Researcher: How does an antibody grip a mostly helical surface where aromatic and aliphatic side chains lie among charged ones? It has to cover the greasy parts without leaving buried charges unpaired. The target is a DUF3283 family protein from Vibrio, and the binder is an antibody Fv.

Target sequence: MITHSTMSFNLANKSSQDRLRIELDKQASYIVWQLKQGKTTVDEVNSKLRSFREEQDKDWFIESLEHYKKIMGVS

Starting Fv: VH: QVQLVQSGAEVKKPGSSVKVSCKASGYTLRYGLFNWVRQAPGQGLEYLGIIHLGTGFTNYNEKFKGRVTITADKSTSTAYMELSSLRSEDTAVYYCARPEWKSGSLSWILDVWGQGTMVTVSS VL: DVVMTQSPLSLPVTLGQPASISCRSSQSLLSSDGSTYLYWFQQRPGQSPRRLIYQASNLDSGVPDRFSGSGSGTDFTLKISRVEAEDVGVYYCMQALQSPYTFGQGTKLEIK

The two are predicted to dock like this:
Amino acid sequence: MITHSTMSFNLANKSSQDRLRIELDKQASYIVWQLKQGKTTVDEVNSKLRSFREEQDKDWFIESLEHYKKIMGVS
Amino acid sequence: QVQLVQSGAEVKKPGSSVKVSCKASGYTLRYGLFNWVRQAPGQGLEYLGIIHLGTGFTNYNEKFKGRVTITADKSTSTAYMELSSLRSEDTAVYYCARPEWKSGSLSWILDVWGQGTMVTVSS
Amino acid sequence: DVVMTQSPLSLPVTLGQPASISCRSSQSLLSSDGSTYLYWFQQRPGQSPRRLIYQASNLDSGVPDRFSGSGSGTDFTLKISRVEAEDVGVYYCMQALQSPYTFGQGTKLEIK
């Protein structure tokens, strides 16, 4: 994914694993926000979850989803 | 390591407004959660609210609803908290705080704190 | 709002002795995700708060291991196994299970 160069002036100081964790967190925050706004559906989120090839990536993404659901008041 | 540097002390009259700034070094100001907390002299900590920079989502403590506004400016790497209709009981040190990314984990809750901004409300 | 109640509010301690601070919440802090959203902060005189313990029992990086957190549900404890001069300050528990986040009243630890 190409977004790391546009996200932060300090991404160069993070390991590639940390950059991925940060990117997944950012994606989760936007998806939860979209759920709150009625701009996406649970079915589309589940399709995203099924698309992960690495279990660690999926676990990190789920962790972030759950935190943002709590923060933003989304079930 | 991320540092949060806040604007200087302010003295305000009752009925006016104050806007405190919080500048973060590094990636997290363009993205992530920022929180505001205050502490009246000799008193405990009181939560004001949160902003998510990426989405613009905000949530405020109901005690301050209508008086507190939390914003951010990505171009200047600065977050802001504005409190209006000031009263003497709003005299406090105002802190910004945010989560920190540590290798392999995200700490989520109030890990990094600014140095605090004293706001004094007096006639 | 979730009410957080600390005891004692003032804690004079002899150097080298243990200290224990209690925190109670008005409702369980256990989330459906299995985590307990209870946090401990230390505020040294003239300084900003510093997080010591996250999720009830996990020690933050750089915090001495003489600090420990325990408890579950609504009852939590911060312990210092041997108090040192640098431990002087006010200690706060906080819940982050639901908005608004709320703090206990604080416990002032002093060397007597």

Modeller: Every structure and binding effect here comes from computation, not measurement. H: and L: mark the binder's heavy and light chains, and residues without a prefix belong to the target. Numbering is sequential along each chain, not an antibody scheme. Each design is made from, and compared with, the best so far, called the parent.

Researcher: In CDR-H2, H:T55 rests against Y30 and W33. What does H:T55S do?

Modeller: Predicted binding is much weaker, and the complex cannot be placed reliably. Serine keeps the hydroxyl but lacks threonine's methyl group, which may be needed to meet those rings or to steady the loop.

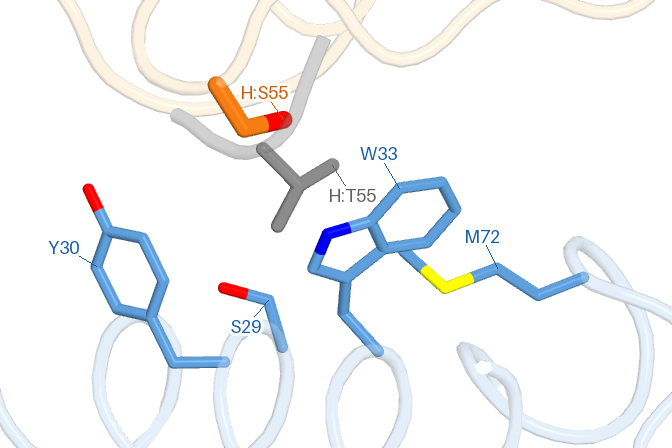
H:T55S laid onto the parent's pose near Y30 and W33, with the old side chain gray, the new one orange and target residues blue. Only one of the repeated predictions is pictured each time, with dashes for its possible hydrogen bonds; the description keeps to bonds found in a majority of the models.

Researcher: H:L33 in CDR-H1 touches Y68 and I71. How about H:L33M?

Modeller: It ranks worse. Methionine keeps I71 but trades Y68 for H67, while H:H52 loses M72 and H:W108 picks up E63. Both side chains are hydrophobic, so the branched shape of leucine probably fits better.

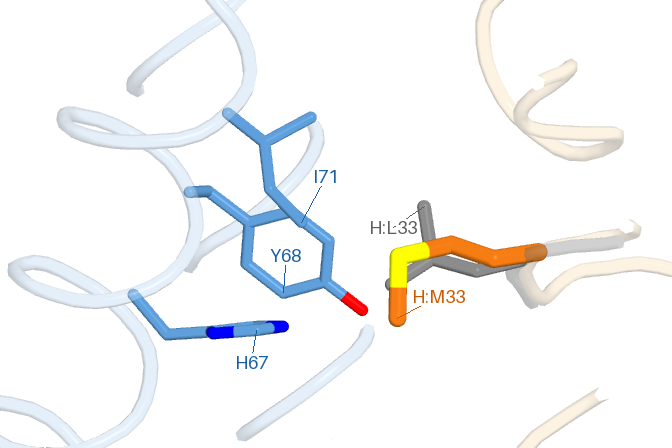
H:L33M beside H67, Y68 and I71.

Researcher: H:F57 in CDR-H2 lies against W33, K36, I71 and M72, and H:G104 in CDR-H3 makes a backbone hydrogen bond to D18. What about H:F57W/H:G104H?

Modeller: The pair comes out far behind in the prediction, with no dependable binding geometry. Tryptophan may crowd the phenylalanine site, or histidine may restrict a loop shape that glycine allows, but their effects cannot be separated.

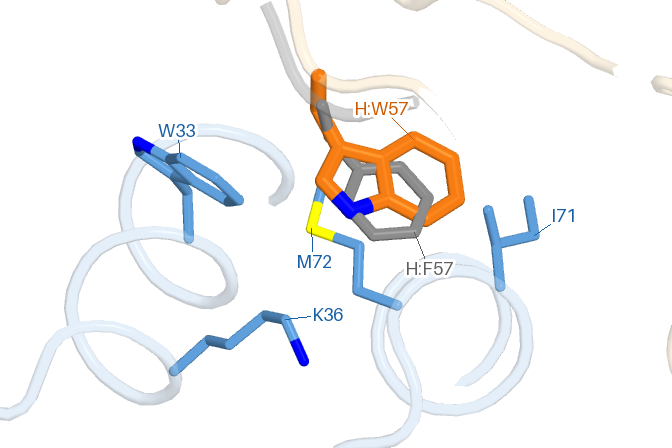
H:F57W laid onto the parent's pose among W33, K36, I71 and M72.

Researcher: Take H:T55I/H:W108T. The threonine touches Y30 and W33, while the CDR-H3 tryptophan covers S64, H67 and Y68 and hydrogen-bonds to H67.

Modeller: That is predicted to be very damaging, and the bound arrangement becomes uncertain. Threonine seems too small to replace an indole spread along a helix, although removing the hydroxyl at H:55 could also contribute.

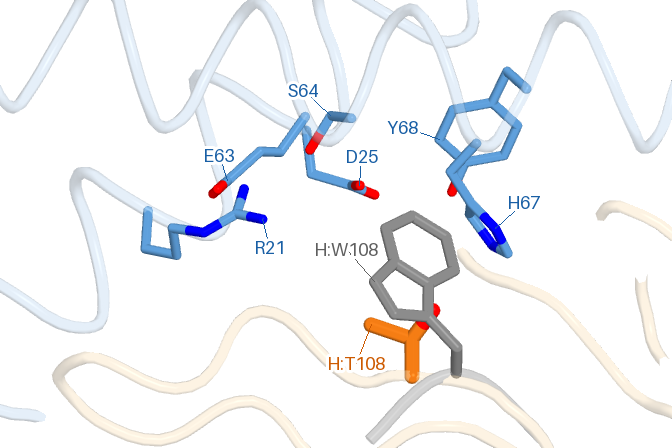
H:W108T with S64, H67 and Y68.

Researcher: H:S105 in CDR-H3 has no consistent contact with the target. What happens with H:S105R?

Modeller: Predicted binding is much stronger, and this design becomes the parent. Arginine forms a salt bridge with E63. Elsewhere, L:D33 gains a salt bridge with K70 and H:W108 reaches I71, while the hydrogen bonds from H:G104 to D18 and H:W108 to H67 disappear. The likely benefit is a long, positive side chain reaching an acid that serine cannot, perhaps helped by the accompanying adjustments.

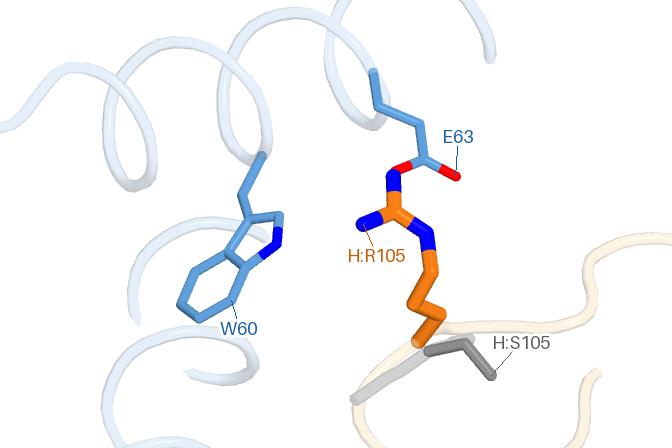
H:S105R near W60 and E63.

Researcher: H:G32 in CDR-H1 has no steady partner, and L:Y37 in CDR-L1 leans on K70. How does H:G32R/L:Y37S fare?

Modeller: It ranks far worse than the new parent and gives no trustworthy pose. There may be no room for arginine at that glycine, and serine would offer little surface to the hydrocarbon stem of K70. Either could be responsible.

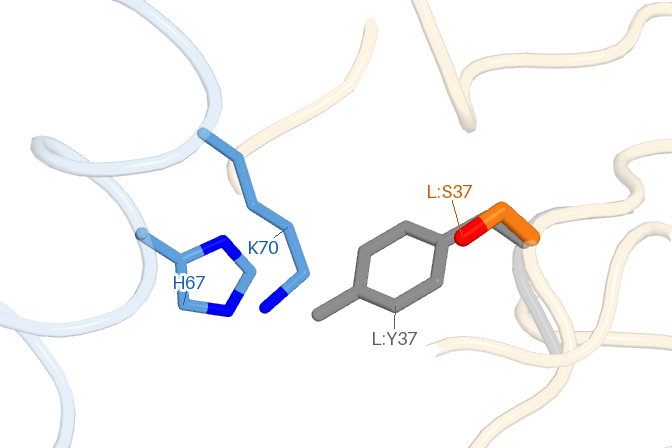
L:Y37S laid onto the parent's pose beside H67 and K70.

Researcher: H:W108 now spans S64, H67, Y68 and I71. What is the prediction for H:W108H?

Modeller: Much weaker predicted binding, without a well-defined complex. Histidine is aromatic too, but smaller and more polar, which suggests that this position depends on the broad nonpolar face of tryptophan.

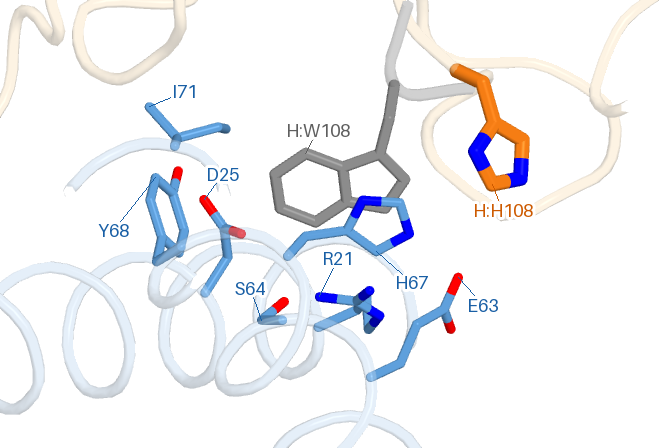
H:W108H laid onto the parent's pose near S64, H67, Y68 and I71.

Researcher: And H:F57I, where the phenylalanine meets W33, K36, I71 and M72?

Modeller: This substitution is predicted to be severely damaging, and the new contacts cannot be assigned. Hydrophobicity alone seems insufficient. Isoleucine is shorter and branches near the backbone, so it probably cannot bridge these residues as a flat ring does.

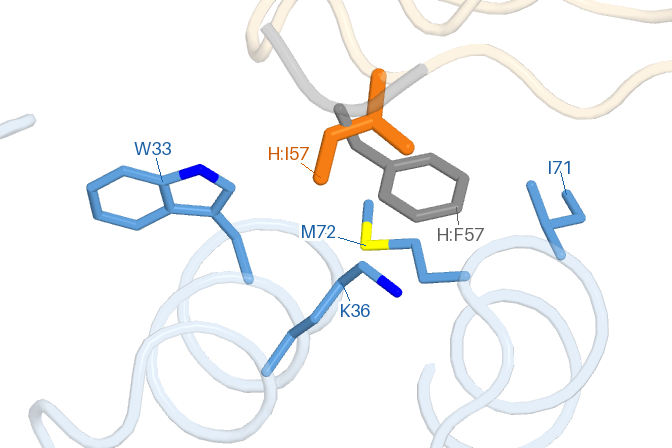
H:F57I among W33, K36, I71 and M72.

Researcher: H:R105 pairs with E63. What follows from H:R105E?

Modeller: The design falls far behind in the prediction. Glutamate finds no lasting partner, the binder shifts, and H:F57 loses I71. Reversing the charge removes the salt bridge and probably adds repulsion from E63.

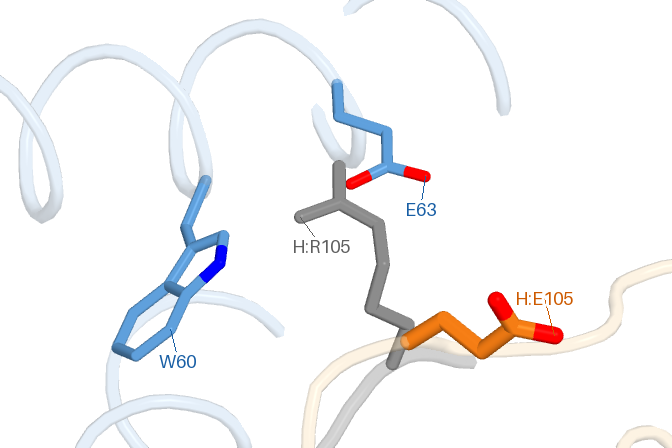
H:R105E near W60 and E63.

Researcher: In this parent, H:Y27 of CDR-H1 touches I22, and H:T55 touches W33. What about H:Y27F/H:T55S?

Modeller: It ranks far worse. Phenylalanine only grazes N10, and serine keeps W33. H:L106 gains D25, but H:H52 loses its packing against S29 and Y68, and the H:R105 salt bridge goes. H:T55S is the likelier cause, given its effect alone in the starting design, though this pair does not isolate it.

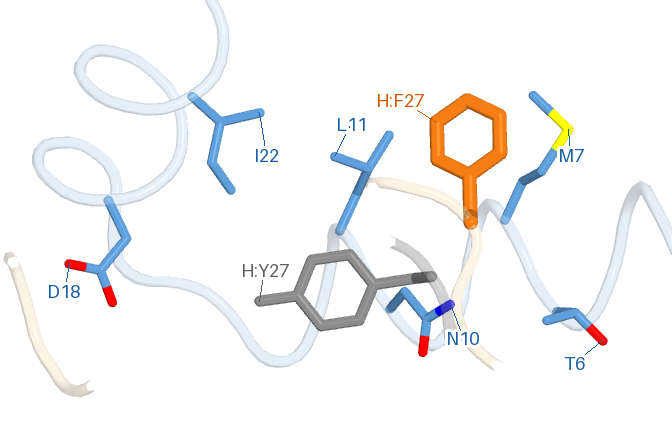
H:Y27F with M7, N10 and I22.

Researcher: Consider H:F57R/L:Y101F. H:F57 sits among W33, K36, I71 and M72, while L:Y101 in CDR-L3 just brushes I71.

Modeller: Predicted binding is far weaker, and no reliable placement emerges. Arginine would bring a positive charge into a largely nonpolar patch beside K36. That is a plausible cause, but the missing tyrosine hydroxyl cannot be ruled out.

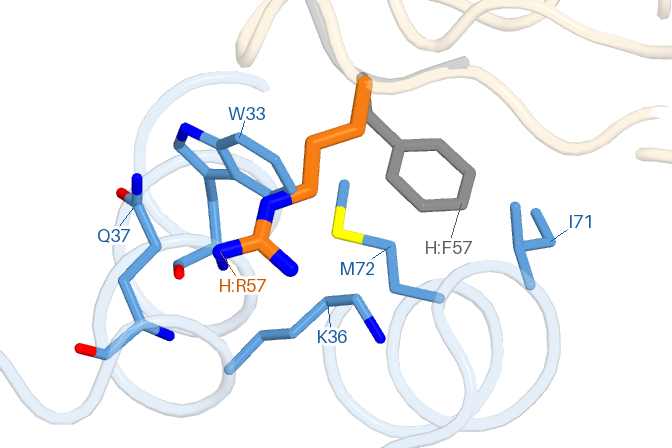
H:F57R laid onto the parent's pose near W33, K36, I71 and M72.

Researcher: What does H:T55N do, with the threonine resting on W33?

Modeller: It comes out far behind in the prediction. Asparagine still touches W33, so the contacts do not explain the result. Like serine, it is polar but lacks threonine's methyl-bearing branch, hinting that the exact shape matters.

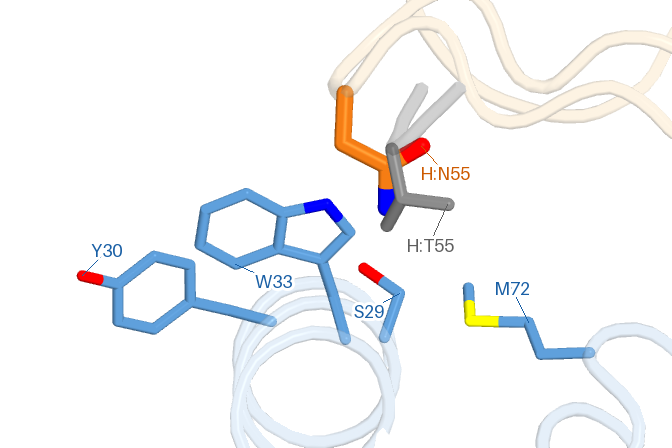
H:T55N beside S29, Y30 and W33.

Researcher: How about H:W108Q, replacing the ring that covers S64, H67, Y68 and I71?

Modeller: The design ranks much worse. Glutamine makes only a glancing contact with H67, and the binder moves, bringing H:L33 and H:L106 against that histidine. Glutamine can donate a hydrogen bond as tryptophan can, so the missing ingredient again appears to be the large ring surface.

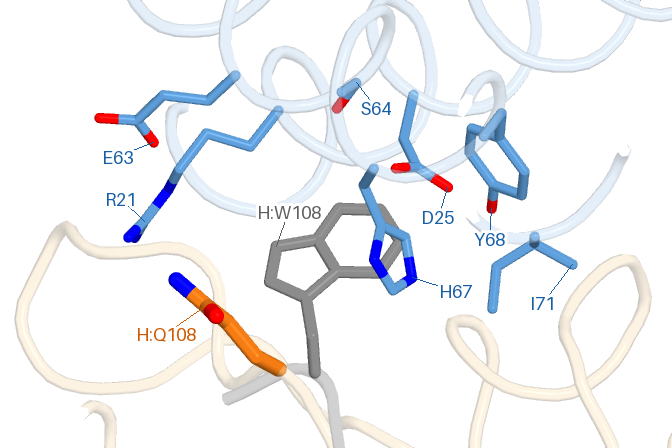
H:W108Q with S64, H67, Y68 and I71.

Researcher: The neighbours of H:F57 include the positive K36 as well as W33, I71 and M72. What happens with H:F57D?

Modeller: It is predicted to be highly damaging, leaving the binding mode unresolved. Any attraction to K36 presumably fails to repay losing the ring and placing a carboxylate among nonpolar groups.

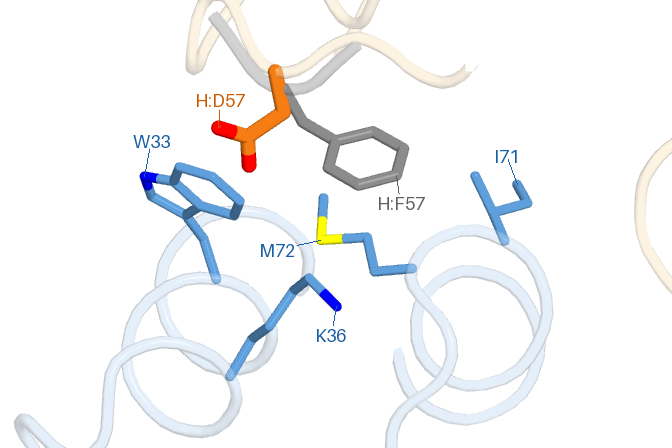
H:F57D laid onto the parent's pose among W33, K36, I71 and M72.

Researcher: H:G54 in CDR-H2 has no persistent contact in this parent, and L:Y37 lies against K70. What about H:G54N/L:Y37S?

Modeller: Predicted binding is much weaker, with a pose too uncertain to interpret. Both designs containing L:Y37S rank far worse, which suggests the tyrosine matters. Each also replaces a glycine that may shape its loop, so the cause remains open.

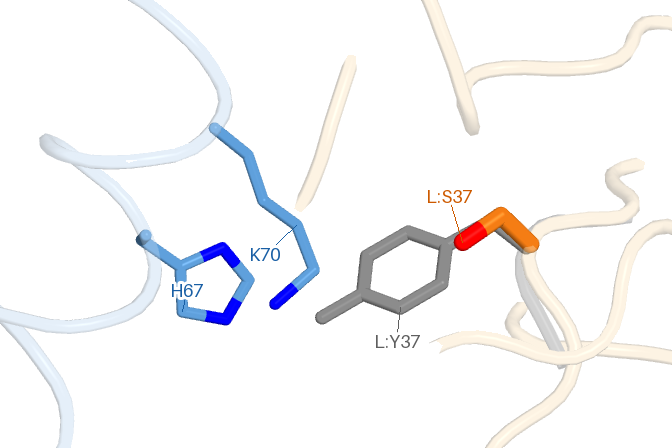
L:Y37S laid onto the parent's pose near H67 and K70.

Researcher: H:Y27 touches I22, and H:W101 in CDR-H3 lies against D18, R21 and I22. How does H:Y27F/H:W101F fare?

Modeller: It ranks better and becomes the parent. H:F27 makes a backbone hydrogen bond to N10, and H:F101 keeps the tryptophan's partners. New packing joins H:L29 to I22, H:T55 to Y30 and H:L106 to R21. Meanwhile H:H52 loses Y68, H:W108 loses I71, and H:R105 no longer bridges to E63. The smaller aromatic side chains may let the loops settle around R21 and I22, but neither substitution can take the credit alone.

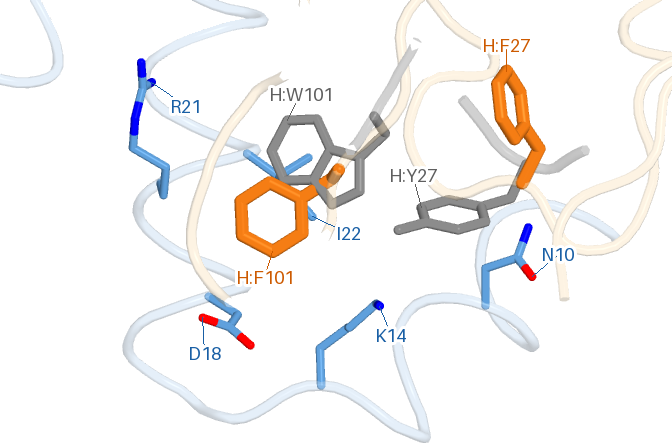
H:Y27F/H:W101F with N10, D18, R21 and I22.

Researcher: Now H:T55 touches Y30 and W33, and L:D33 in CDR-L1 forms a salt bridge with K70. What does H:T55I/L:D33K do?

Modeller: It lands far behind the parent in the prediction, and no credible bound arrangement appears. Lysine probably repels K70, while isoleucine adds bulk and removes a hydroxyl at a seemingly sensitive position. Their shares are unknown.

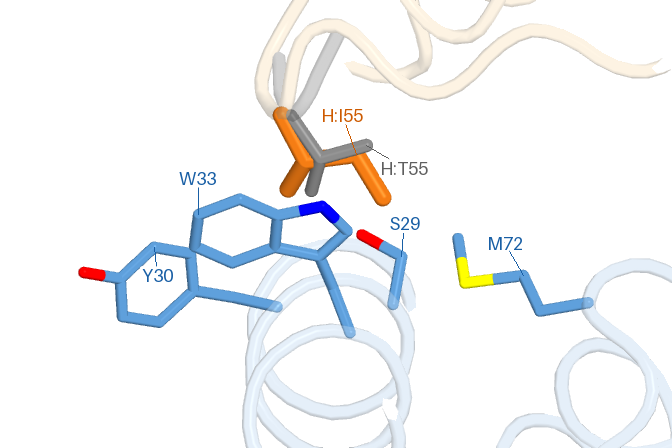
H:T55I laid onto the parent's pose beside Y30 and W33.

Researcher: Which design is best overall?

Modeller: The one carrying H:Y27F/H:W101F/H:S105R. It ranks far better than the start, and its interface is predicted with confidence.

Final Fv: VH: QVQLVQSGAEVKKPGSSVKVSCKASGFTLRYGLFNWVRQAPGQGLEYLGIIHLGTGFTNYNEKFKGRVTITADKSTSTAYMELSSLRSEDTAVYYCARPEFKSGRLSWILDVWGQGTMVTVSS VL: DVVMTQSPLSLPVTLGQPASISCRSSQSLLSSDGSTYLYWFQQRPGQSPRRLIYQASNLDSGVPDRFSGSGSGTDFTLKISRVEAEDVGVYYCMQALQSPYTFGQGTKLEIK

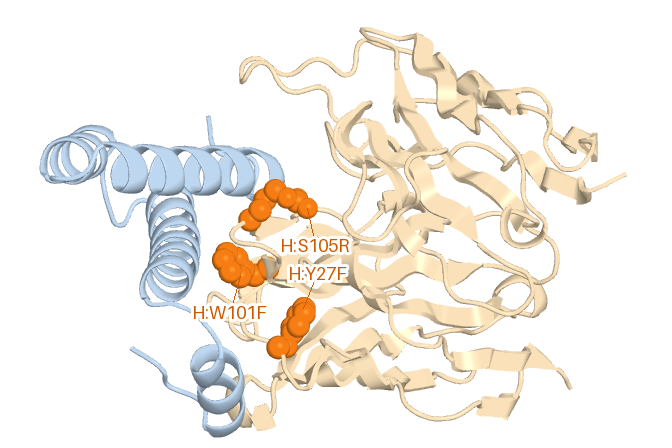
The whole final complex, with the target pale blue, the binder pale orange and the side chains of H:Y27F/H:W101F/H:S105R as orange spheres.

Researcher: So what does this target want from a binder?

Modeller: The predictions favor aromatic anchors of particular shapes: phenylalanine at H:57 against W33, K36, I71 and M72, and tryptophan at H:108 across S64, H67 and Y68. They prefer threonine to serine or asparagine at H:55, beside Y30 and W33, and leucine to methionine at H:33, beside Y68 and I71. Phenylalanines at H:27 and H:101 are favored as a pair. H:Y31 and H:H52 supply modelled hydrogen bonds to D25 and S29, though no substitution tests them.

Around these, the predictions favor complementary charge. Arginine at H:105, near E63, ranks far better than serine or glutamate, although its salt bridge is absent from the final model and may not be the whole explanation. K70 is met by a salt bridge from L:D33, a hydrogen bond from L:S31 and the ring of L:Y37.

The predictions argue against shrinking the anchors, making them polar or charged, or putting an acid near E63. With less certainty, since those substitutions come only in pairs, they also favor keeping the loop glycines and the light-chain partners of K70.